Q: What surface does this antibody Fv cover on its target, a lipocalin-like domain-containing protein from Bacteroidota?

Target: MKKFLLTALIVFASTAGYAQKIDVDKDSGLITVDGRSYAKLIKENAPGQLGINKNFTITNLAGDELLYFVFTQEPERNRMGYETGKILTYYTLNFINSGGTGRRNGTMRAGGAAKLVAKNKLIVDGQIDPAAEKKFLLKYRNR

Starting Fv: VH: EVQLVESGGGLVKPGGSLKLSCTASGFTFNEAVMSWVRQTPEKRLEWVAFINDEGDDKYYPDTVKGRFTISRDNAENTLYLQMSSLKSEDTAIYYCARYDDGELAYWGLGTTLTVSS VL: DIQMTQSPSSLSASLGGRVTITCKASQDISLYLAWYQHKPGKGPRLLIHYASHLAPGIPSRFSGSGSGRDYSFSISNLEPEDVATYYCLQEWGTLSFGAGTKLELK

The predicted pose of the binder on its target:
């Protein structure tokens, strides 16, 4: 696993780009992209989840909050308004400065949240990039 | 088939120590969140410890905090409960339990700890 | 700590009958409540989660309802295999169980 970075860089650099190595330090929440400091992640227990599912706050390196990942559950309802017996589980994404909202279905860990932010290049010079946010929200619409 | 097999229970004097084990099979252990739950002689169920999949996030009720330590070995598919400073009220059947979709859905058959002089 | 008050502590009912068990939480637990069946020599079995949703493989004669602090669990068309002790579990904060209800057949 520690040797995986070098191999991944060589393999992916030749075609549509290379796979970036995105890591989250468990103690500090520092997100690094190819070893360079990118952003920070704060995790907190979501209500009713103990330590199973977390909410995440993405900050720039200065600690300014930029994006919330909010663990969200609701009963699935059919067209007649009756519950189907399934619980929908997803993250509601809240862009703090723009007020933009998105949705990412399923559960995720801190590493998954960090990858979503870094791979979509959401943060540039310590701020959410408006063009990247717009592109991201077309893919991860809150509906 | 999910299986959870607890072991290591026995008779211990007050103030003593004991380590319980739970061997897991039939699922990807290193992605599973786990708890220990005990049933007292009075037939009450009490949550005892929680550990996340990586083993770096642990929670305990006040009744055992500082005396019990949950841990895991993901390479050996094994969950542990190290118990120390044991009291008579720790006498119970101890269950290993796995979360599925946020619920304690899979349980072992339990291993019995008796704390008696 | 969230305290769960489960009632009754025991009950007896006839085959084919219906029983209802209640749990009251010391605070609002927002539907984060599960129901378990426990038989001697076995681990507990999850029946219902999120107050009203059947766990996989659980027959529809088991049901749950409630909101806020007040929750109910019912078994219809009682069968011999339903002889067990039943527990509620709140999952809003740290985990805490009700004291249990022992069900026997007449």
């Amino acid at each position: 696993m520690k040797k995986f970075l070098l191999t991944a860089l060589i393999v992916f650099a030749s075609t549509a780009g290379y796979a970036q190595k995105i890591d989250v330090d468990k103690d500090s929440g520092l997100i690094t992209v190819d070893g360079r400091s990118y952003a920070k992640l704060i995790k907190e227990n979501a209500p009713g989840q103990l330590g199973i599912n977390k909410n995440f706050t993405i900050t720039n390196l200065a600690g300014d909050e930029l994006l919330y990942f909010v663990f969200t559950q609701e009963p699935e309802r059919n067209r007649m308004g009756y519950e189907t017996g399934k619980i929908l589980t997803y993250y509601t994404l809240n862009f703090i400065n723009s007020g933009g909202t998105g949705r990412r279905n399923g559960t995720m860990r801190a590493g998954g949240a960090a990858k979503l932010v870094a791979k979509n290049k959401l943060i540039v010079d310590g701020q959410i990039d408006p063009a990247a946010e717009k592109k991201f929200l077309l893919k991860y619409r809150n509906r | 088939e999910v299986q959870l097999v607890e072991s290591g229970g026995g008779l211990v004097k007050p103030g003593g120590s004991l380590k319980l084990s739970c061997t897991a099979s039939g699922f990807t252990f290193n992605e599973a969140v786990m708890s220990w739950v005990r049933q007292t002689p009075e037939k009450r169920l009490e949550w005892v410890a929680f550990i996340n999949d990586e083993g770096d996030d642990k929670y305990y009720p006040d009744t055992v905090k500082g005396r019990f330590t949950i841990s895991r070995d993901n390479a050996e598919n094994t969950l542990y409960l190290q118990m120390s400073s044991l009291k008579s009220e720790d006498t119970a059947i101890y269950y290993c339990a796995r979360y599925d979709d946020g619920e304690l859905a899979y349980w072992g058959l339990g291993t019995t700890l008796t704390v008696s002089s | 700590d969230i305290q769960m008050t489960q009632s009754p502590s025991s009950l007896s009912a006839s085959l084919g009958g219906r029983v209802t068990i209640t749990c009251k939480a010391s605070q609002d637990i927002s539907l984060y409540l599960a129901w378990y069946q426990h038989k001697p020599g076995k681990g507990p079995r999850l029946l219902i989660h999120y107050a009203s949703h059947l766990a996989p493989g659980i027959p529809s004669r088991f049901s749950g309802s409630g909101s806020g602090r007040d929750y109910s669990f019912s078994i219809s068309n009682l069968e011999p295999e339903d002889v067990a002790t039943y527990y509620c579990l709140q999952e809003w904060g740290t985990l805490s169980f009700g004291a249990g209800t022992k069900l026997e057949l007449k």

A: It covers a patch of strands and adjoining loops. All structures and binding outcomes here are computational estimates, and none has been measured. Binder residues are marked HC (heavy chain) or LC (light chain), and unmarked residues are the target's. Numbering runs sequentially along each chain.

Q: Where does a mutant with HC aspartate 53 to glutamine and LC glycine 93 to glutamate stand against the start?

A: The start has no reliable pose, so the old contacts are unknown. The mutant is predicted to come out ahead and becomes the baseline. HC Gln53 rests against Arg109, while LC Glu93 makes no lasting contact. That suggests the glutamine matters, but neither replacement is tested alone.

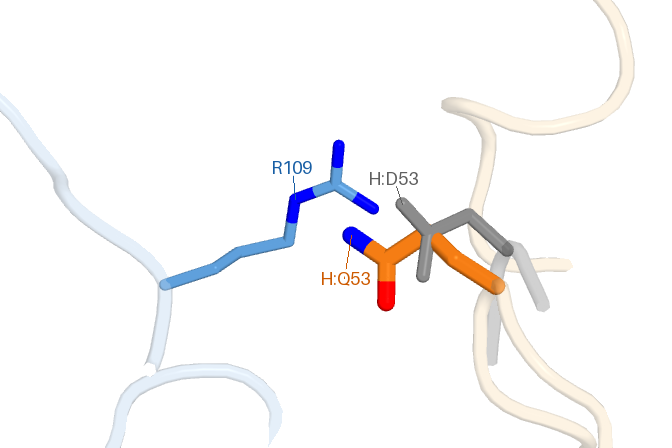
HC aspartate 53 to glutamine beside Arg109, with the old side chain gray, the new one orange and target residues blue. Each close-up shows one of several predicted models, with close polar atoms joined by dashes; the text follows the consensus of the predictions, so the two can differ.

Q: How do HC phenylalanine 50 to tyrosine and HC tyrosine 99 to arginine change binding?

A: Both original rings touch Ile52, and HC Phe50 also meets Leu50. The pair severely erodes predicted binding, so the baseline stays. No dependable pose remains. Added polarity and charge may suit these greasy residues poorly.

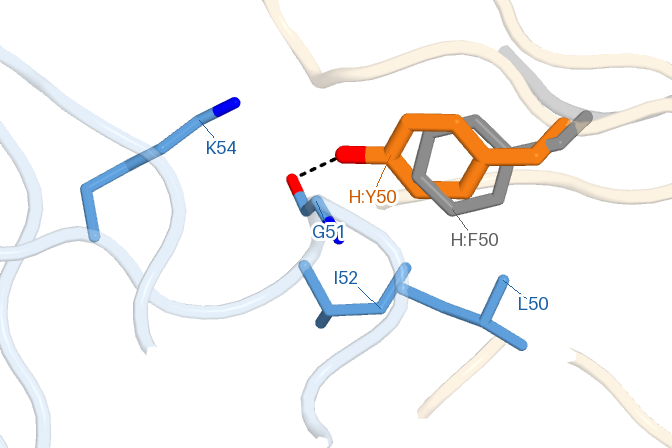
HC phenylalanine 50 to tyrosine, near Leu50, Gly51 and Ile52.

Q: A colleague asks about LC histidine 53 to tyrosine with LC tryptophan 92 to methionine. Is binding poorer or stronger?

A: The histidine lies against Gly85 and Ile87, the tryptophan against Pro47. Modelled binding is far poorer, and both replacements are dropped. With no convincing pose the cause is uncertain, though losing a ring against Pro47 could contribute.

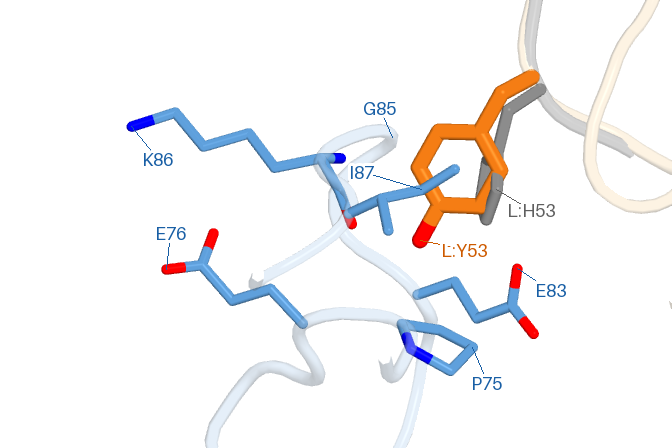
LC histidine 53 to tyrosine, overlaid on the earlier pose near Pro75, Gly85 and Ile87.

Q: My budget covers only mutants that improve binding. Does HC valine 33 to histidine qualify?

A: The valine touches Ile52. The mutant qualifies: predicted binding goes up, making it the baseline. Histidine also touches Ile52, perhaps covering it more fully, although LC Glu91 loses a hydrogen bond to Gln49. The contacts alone don't explain the gain.

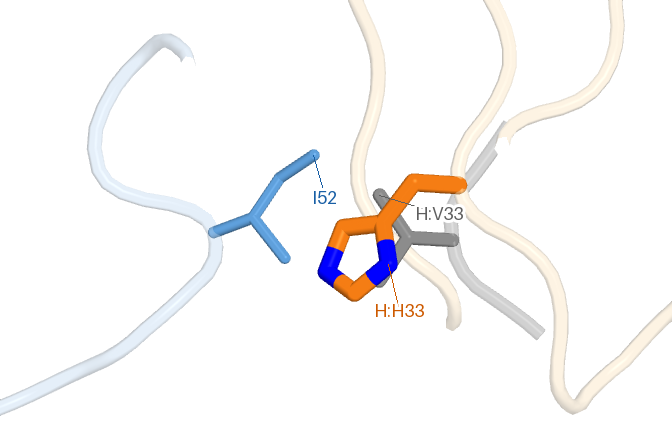
HC valine 33 to histidine, beside Ile52.

Q: What would you expect from HC histidine 33 to asparagine with HC serine 35 to threonine?

A: The histidine sits on Ile52, and the serine grazes Leu50. The pair is expected to weaken binding and is not kept. Asparagine still meets Ile52, but threonine has no stable contact. HC Tyr99 gains contacts, while HC Tyr59, HC Glu103 and LC Tyr32 lose theirs with Leu50, Gln49 and Gly48 respectively, suggesting a less favorable seating of that loop.

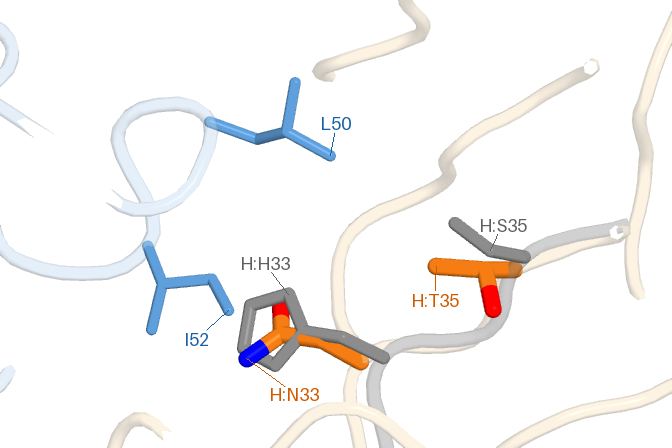
HC histidine 33 to asparagine and HC serine 35 to threonine, with Leu50 and Ile52.

Q: Where does HC glycine 102 to leucine stand against the baseline?

A: The glycine's backbone hydrogen-bonds to Gln49. The mutant is predicted to fall behind and is set aside. Leucine presses against Gln49 and Ile52, but the backbone bond disappears. Nonpolar bulk apparently fails to repay that loss, even with new contacts elsewhere.

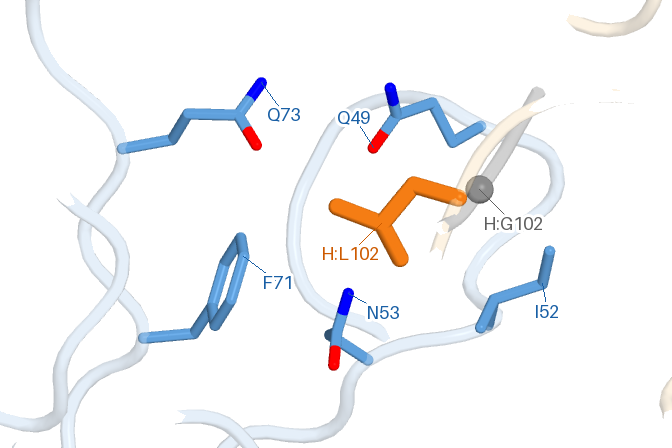
HC glycine 102 to leucine, among Gln49, Ile52 and Asn53.

Q: What do HC phenylalanine 50 to leucine and LC tyrosine 50 to aspartate do to binding?

A: The phenylalanine covers Leu50 and Ile52. The tyrosine hydrogen-bonds to the Gln73 backbone and leans on Pro75 and Ile87. Computed binding erodes sharply, so both rings stay. The mutant finds no reliable pose, plausibly because both chains give up broad packing surfaces.

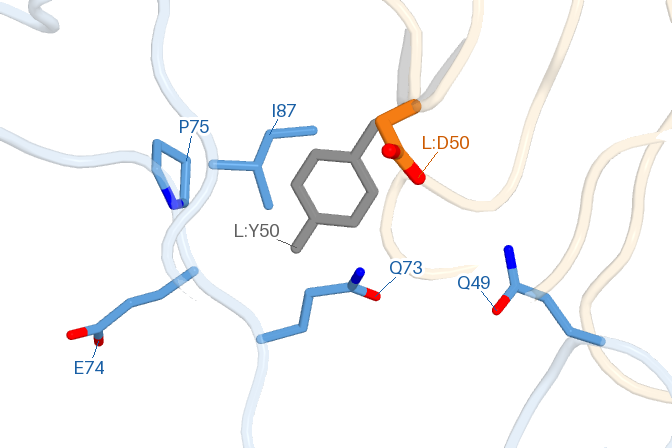
LC tyrosine 50 to aspartate, overlaid on the earlier pose near Gln73, Pro75 and Ile87.

Q: My colleague also wonders about LC serine 52 to aspartate. What is your opinion?

A: The serine only brushes Glu83. The mutant is predicted to bind more poorly, and serine stays. Aspartate puts a negative charge close to Glu83, so repulsion is the likely cause.

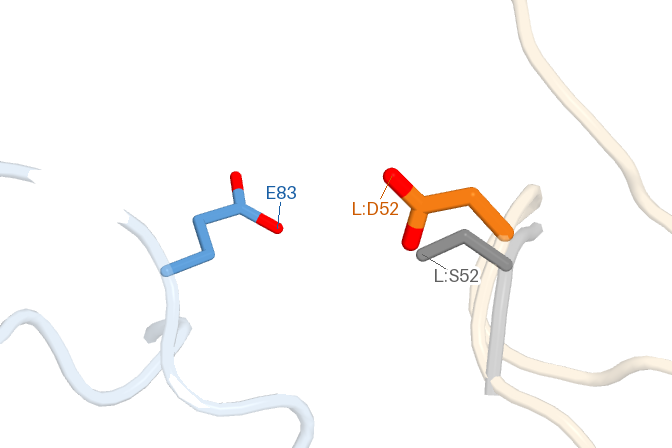
LC serine 52 to aspartate, beside Glu83.

Q: Does HC glycine 102 to arginine qualify for my budget?

A: Glycine offers just its backbone bond to Gln49. Arginine qualifies, raising predicted binding, and joins the baseline. It keeps that bond, adds hydrogen bonds to Gln49, Asn53 and Gln73, and lies along Gln49 and Ile52. LC Tyr50 also gains packing against Gln73 and Glu74. Unlike leucine, arginine combines a flexible stem with a tip that donates hydrogen bonds, which probably suits these amide side chains.

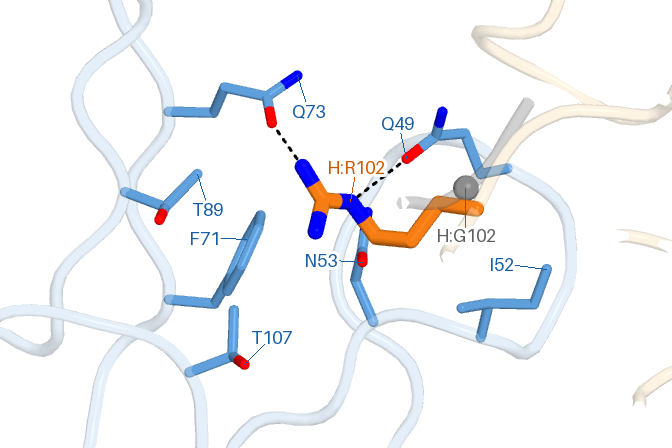
HC glycine 102 to arginine, among Gln49, Ile52, Asn53 and Gln73.

Q: What should I expect from combining HC aspartate 57 to phenylalanine, HC tyrosine 59 to phenylalanine, HC arginine 102 to lysine and LC tyrosine 32 to glycine?

A: HC Asp57 forms a salt bridge with Lys54, HC Tyr59 bonds to Asn45 and touches Gly51, HC Arg102 holds the amides just described, and LC Tyr32 covers Gly48 and Gln49. Binding is expected to weaken greatly, leaving the baseline unchanged. No trustworthy pose emerges. Several polar groups vanish together, so no single replacement can be blamed.

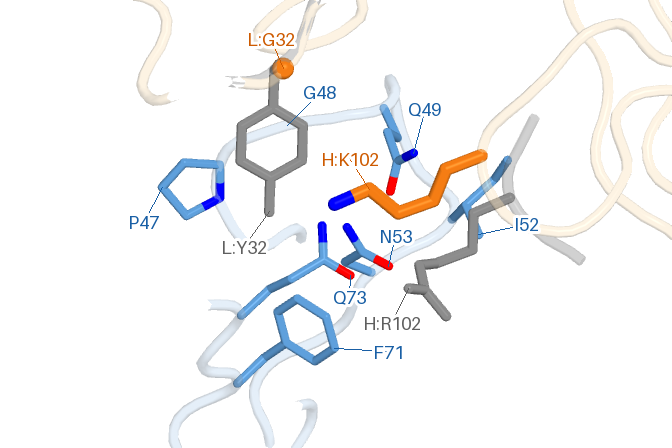
HC arginine 102 to lysine and LC tyrosine 32 to glycine, overlaid on the earlier pose near Gly48, Gln49 and Asn53.

Q: Where does HC glutamate 103 to tryptophan with LC tyrosine 50 to proline stand?

A: The glutamate hydrogen-bonds to Gln49. The tyrosine bonds to the Gln73 backbone and spans Gln73, Glu74, Pro75 and Ile87. The mutant trails the baseline in predicted binding and is dropped. Tryptophan touches Gln49 and proline reaches Gln73 and Ile87, but neither keeps its predecessor's hydrogen bond. Bonds to Asn45 and Asn53 also go, and these losses probably outweigh the contacts gained elsewhere.

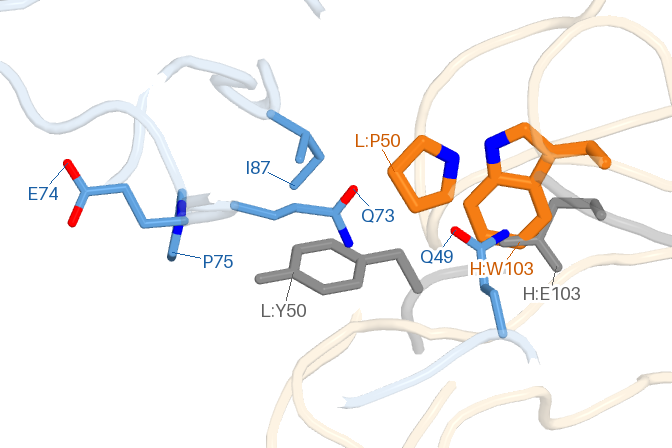
LC tyrosine 50 to proline and HC glutamate 103 to tryptophan, with Gln49, Gln73 and Ile87.

Q: How does binding change with HC phenylalanine 50 to glycine, HC aspartate 56 to proline, LC serine 52 to aspartate and LC glutamate 91 to glycine?

A: In that order, the originals cover Leu50 and Ile52, form a salt bridge with Lys26, skim Glu83, and hold Gln49 backbone to backbone. Modelled binding drops steeply, and nothing is carried forward. No clear pose remains. Lost packing, altered backbone flexibility and repulsion from Glu83 could all contribute.

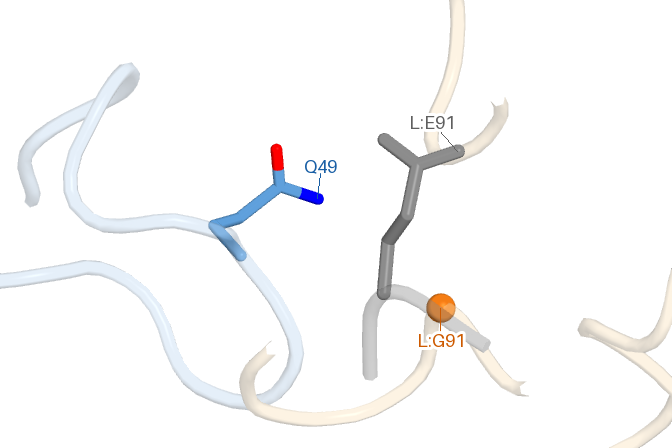
LC glutamate 91 to glycine, beside Gln49.

Q: What should I tell my colleague about HC phenylalanine 29 to serine, HC glutamate 103 to valine, LC histidine 53 to phenylalanine and LC tryptophan 92 to tyrosine together?

A: HC Phe29 has no persistent contact, and HC Glu103 bonds to Gln49. LC His53 bonds to the Gly85 backbone and touches Ile87, while LC Trp92 touches Pro47 and shares a backbone bond with Gly48. The mutant is predicted to bind more strongly and becomes the baseline.

LC Phe53 loses the hydrogen bond but spreads over Pro75, Gly85, Lys86 and Ile87. LC Tyr92 covers Pro47 and Gly48, its backbone now pairing with Gln49. Neither new HC residue holds the target. Elsewhere, HC Glu31 gains a salt bridge with Arg109, while some packing on Leu50 and Gln49 goes. Broader ring contacts may explain the gain, but no replacement is isolated.

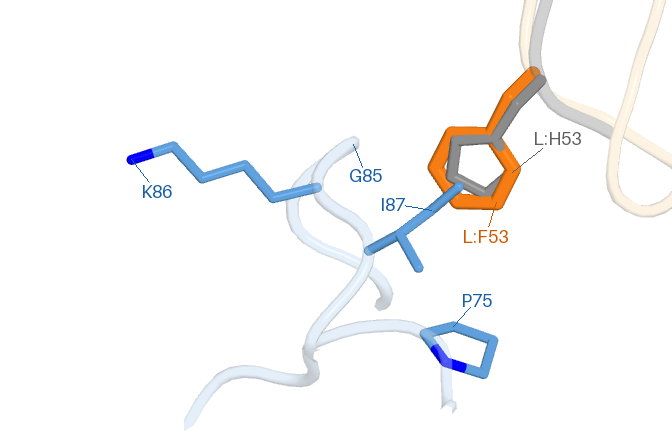
LC histidine 53 to phenylalanine, with Pro75, Gly85, Lys86 and Ile87.

Q: What, if anything, would HC arginine 102 to tyrosine do?

A: The arginine now bonds to Gln49 through its backbone, bonds to Asn53 and touches Phe71. Tyrosine is expected to weaken binding drastically, so arginine stays. There is no credible pose to inspect, but a rigid ring probably cannot follow arginine's path among the amides.

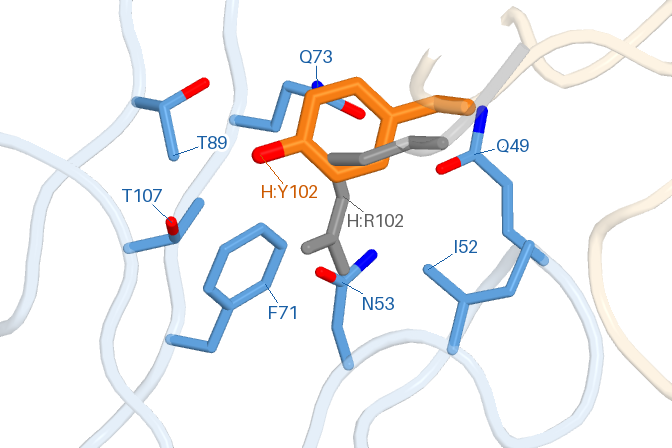
HC arginine 102 to tyrosine, among Gln49, Asn53 and Phe71.

Q: Does LC tyrosine 50 to valine earn a place in my budget?

A: The tyrosine still bonds to the Gln73 backbone and covers Gln73 through Pro75, plus Ile87. Valine doesn't qualify: predicted binding goes far down, and the baseline holds. It reaches only Ile87, and LC Tyr32 and LC Tyr92 lose hydrogen bonds, although some packing returns elsewhere. Like proline, valine seems too short to do the tyrosine's job and lacks its hydroxyl.

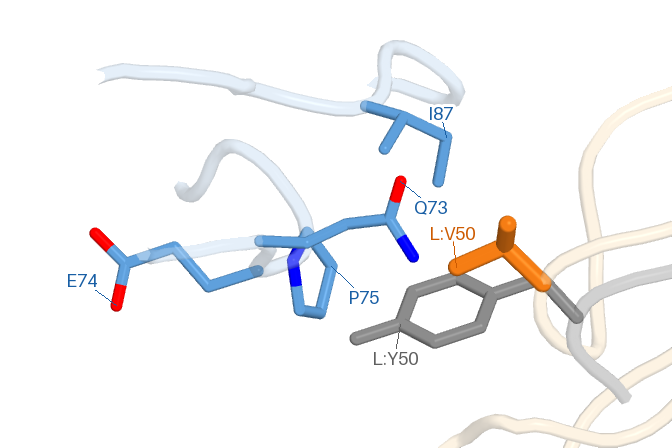
LC tyrosine 50 to valine, with Gln73, Glu74, Pro75 and Ile87.

Q: Which design is best overall?

A: The one carrying HC Ser29, HC His33, HC Gln53, HC Arg102, HC Val103, LC Phe53, LC Tyr92 and LC Glu93. It is predicted to bind far better than the start, with a confidently modelled interface.

Its sequence: VH: EVQLVESGGGLVKPGGSLKLSCTASGFTSNEAHMSWVRQTPEKRLEWVAFINQEGDDKYYPDTVKGRFTISRDNAENTLYLQMSSLKSEDTAIYYCARYDDRVLAYWGLGTTLTVSS VL: DIQMTQSPSSLSASLGGRVTITCKASQDISLYLAWYQHKPGKGPRLLIHYASFLAPGIPSRFSGSGSGRDYSFSISNLEPEDVATYYCLQEYETLSFGAGTKLELK

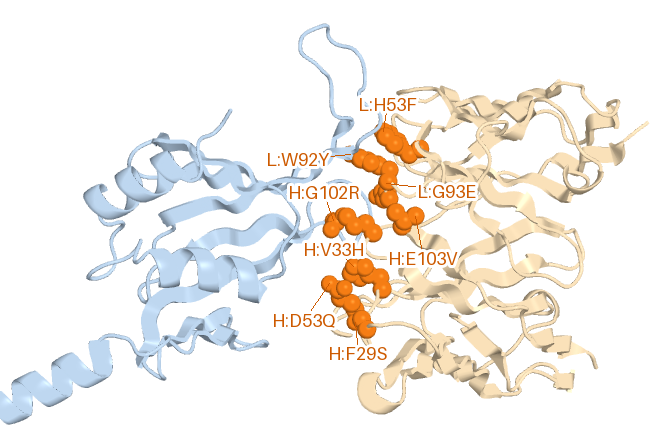
The final complex, with the target pale blue, the binder pale orange and side chains that differ from the start as orange spheres.

Q: What does this target want from a binder?

A: The predictions favor surrounding the Pro47 to Asn53 loop with rings: HC His33, HC Phe50 and HC Tyr99 on Ile52, HC Tyr59 on Leu50, and LC Tyr32 and LC Tyr92 around Gly48. Pro75 and Ile87 take rings too, from LC Tyr50 and LC Phe53. Acidic HC Glu31, HC Asp56 and HC Asp57 pair with Arg109, Lys43 and Lys54 respectively.

Single replacements give the clearest support to histidine at HC 33, a long, hydrogen-bonding arginine at HC 102 and tyrosine at LC 50. The predictions disfavor leucine or tyrosine at HC 102, a small side chain at LC 50 and a negative charge at LC 52, beside Glu83. Keeping HC Phe50 also looks prudent, though it is only ever replaced alongside other residues.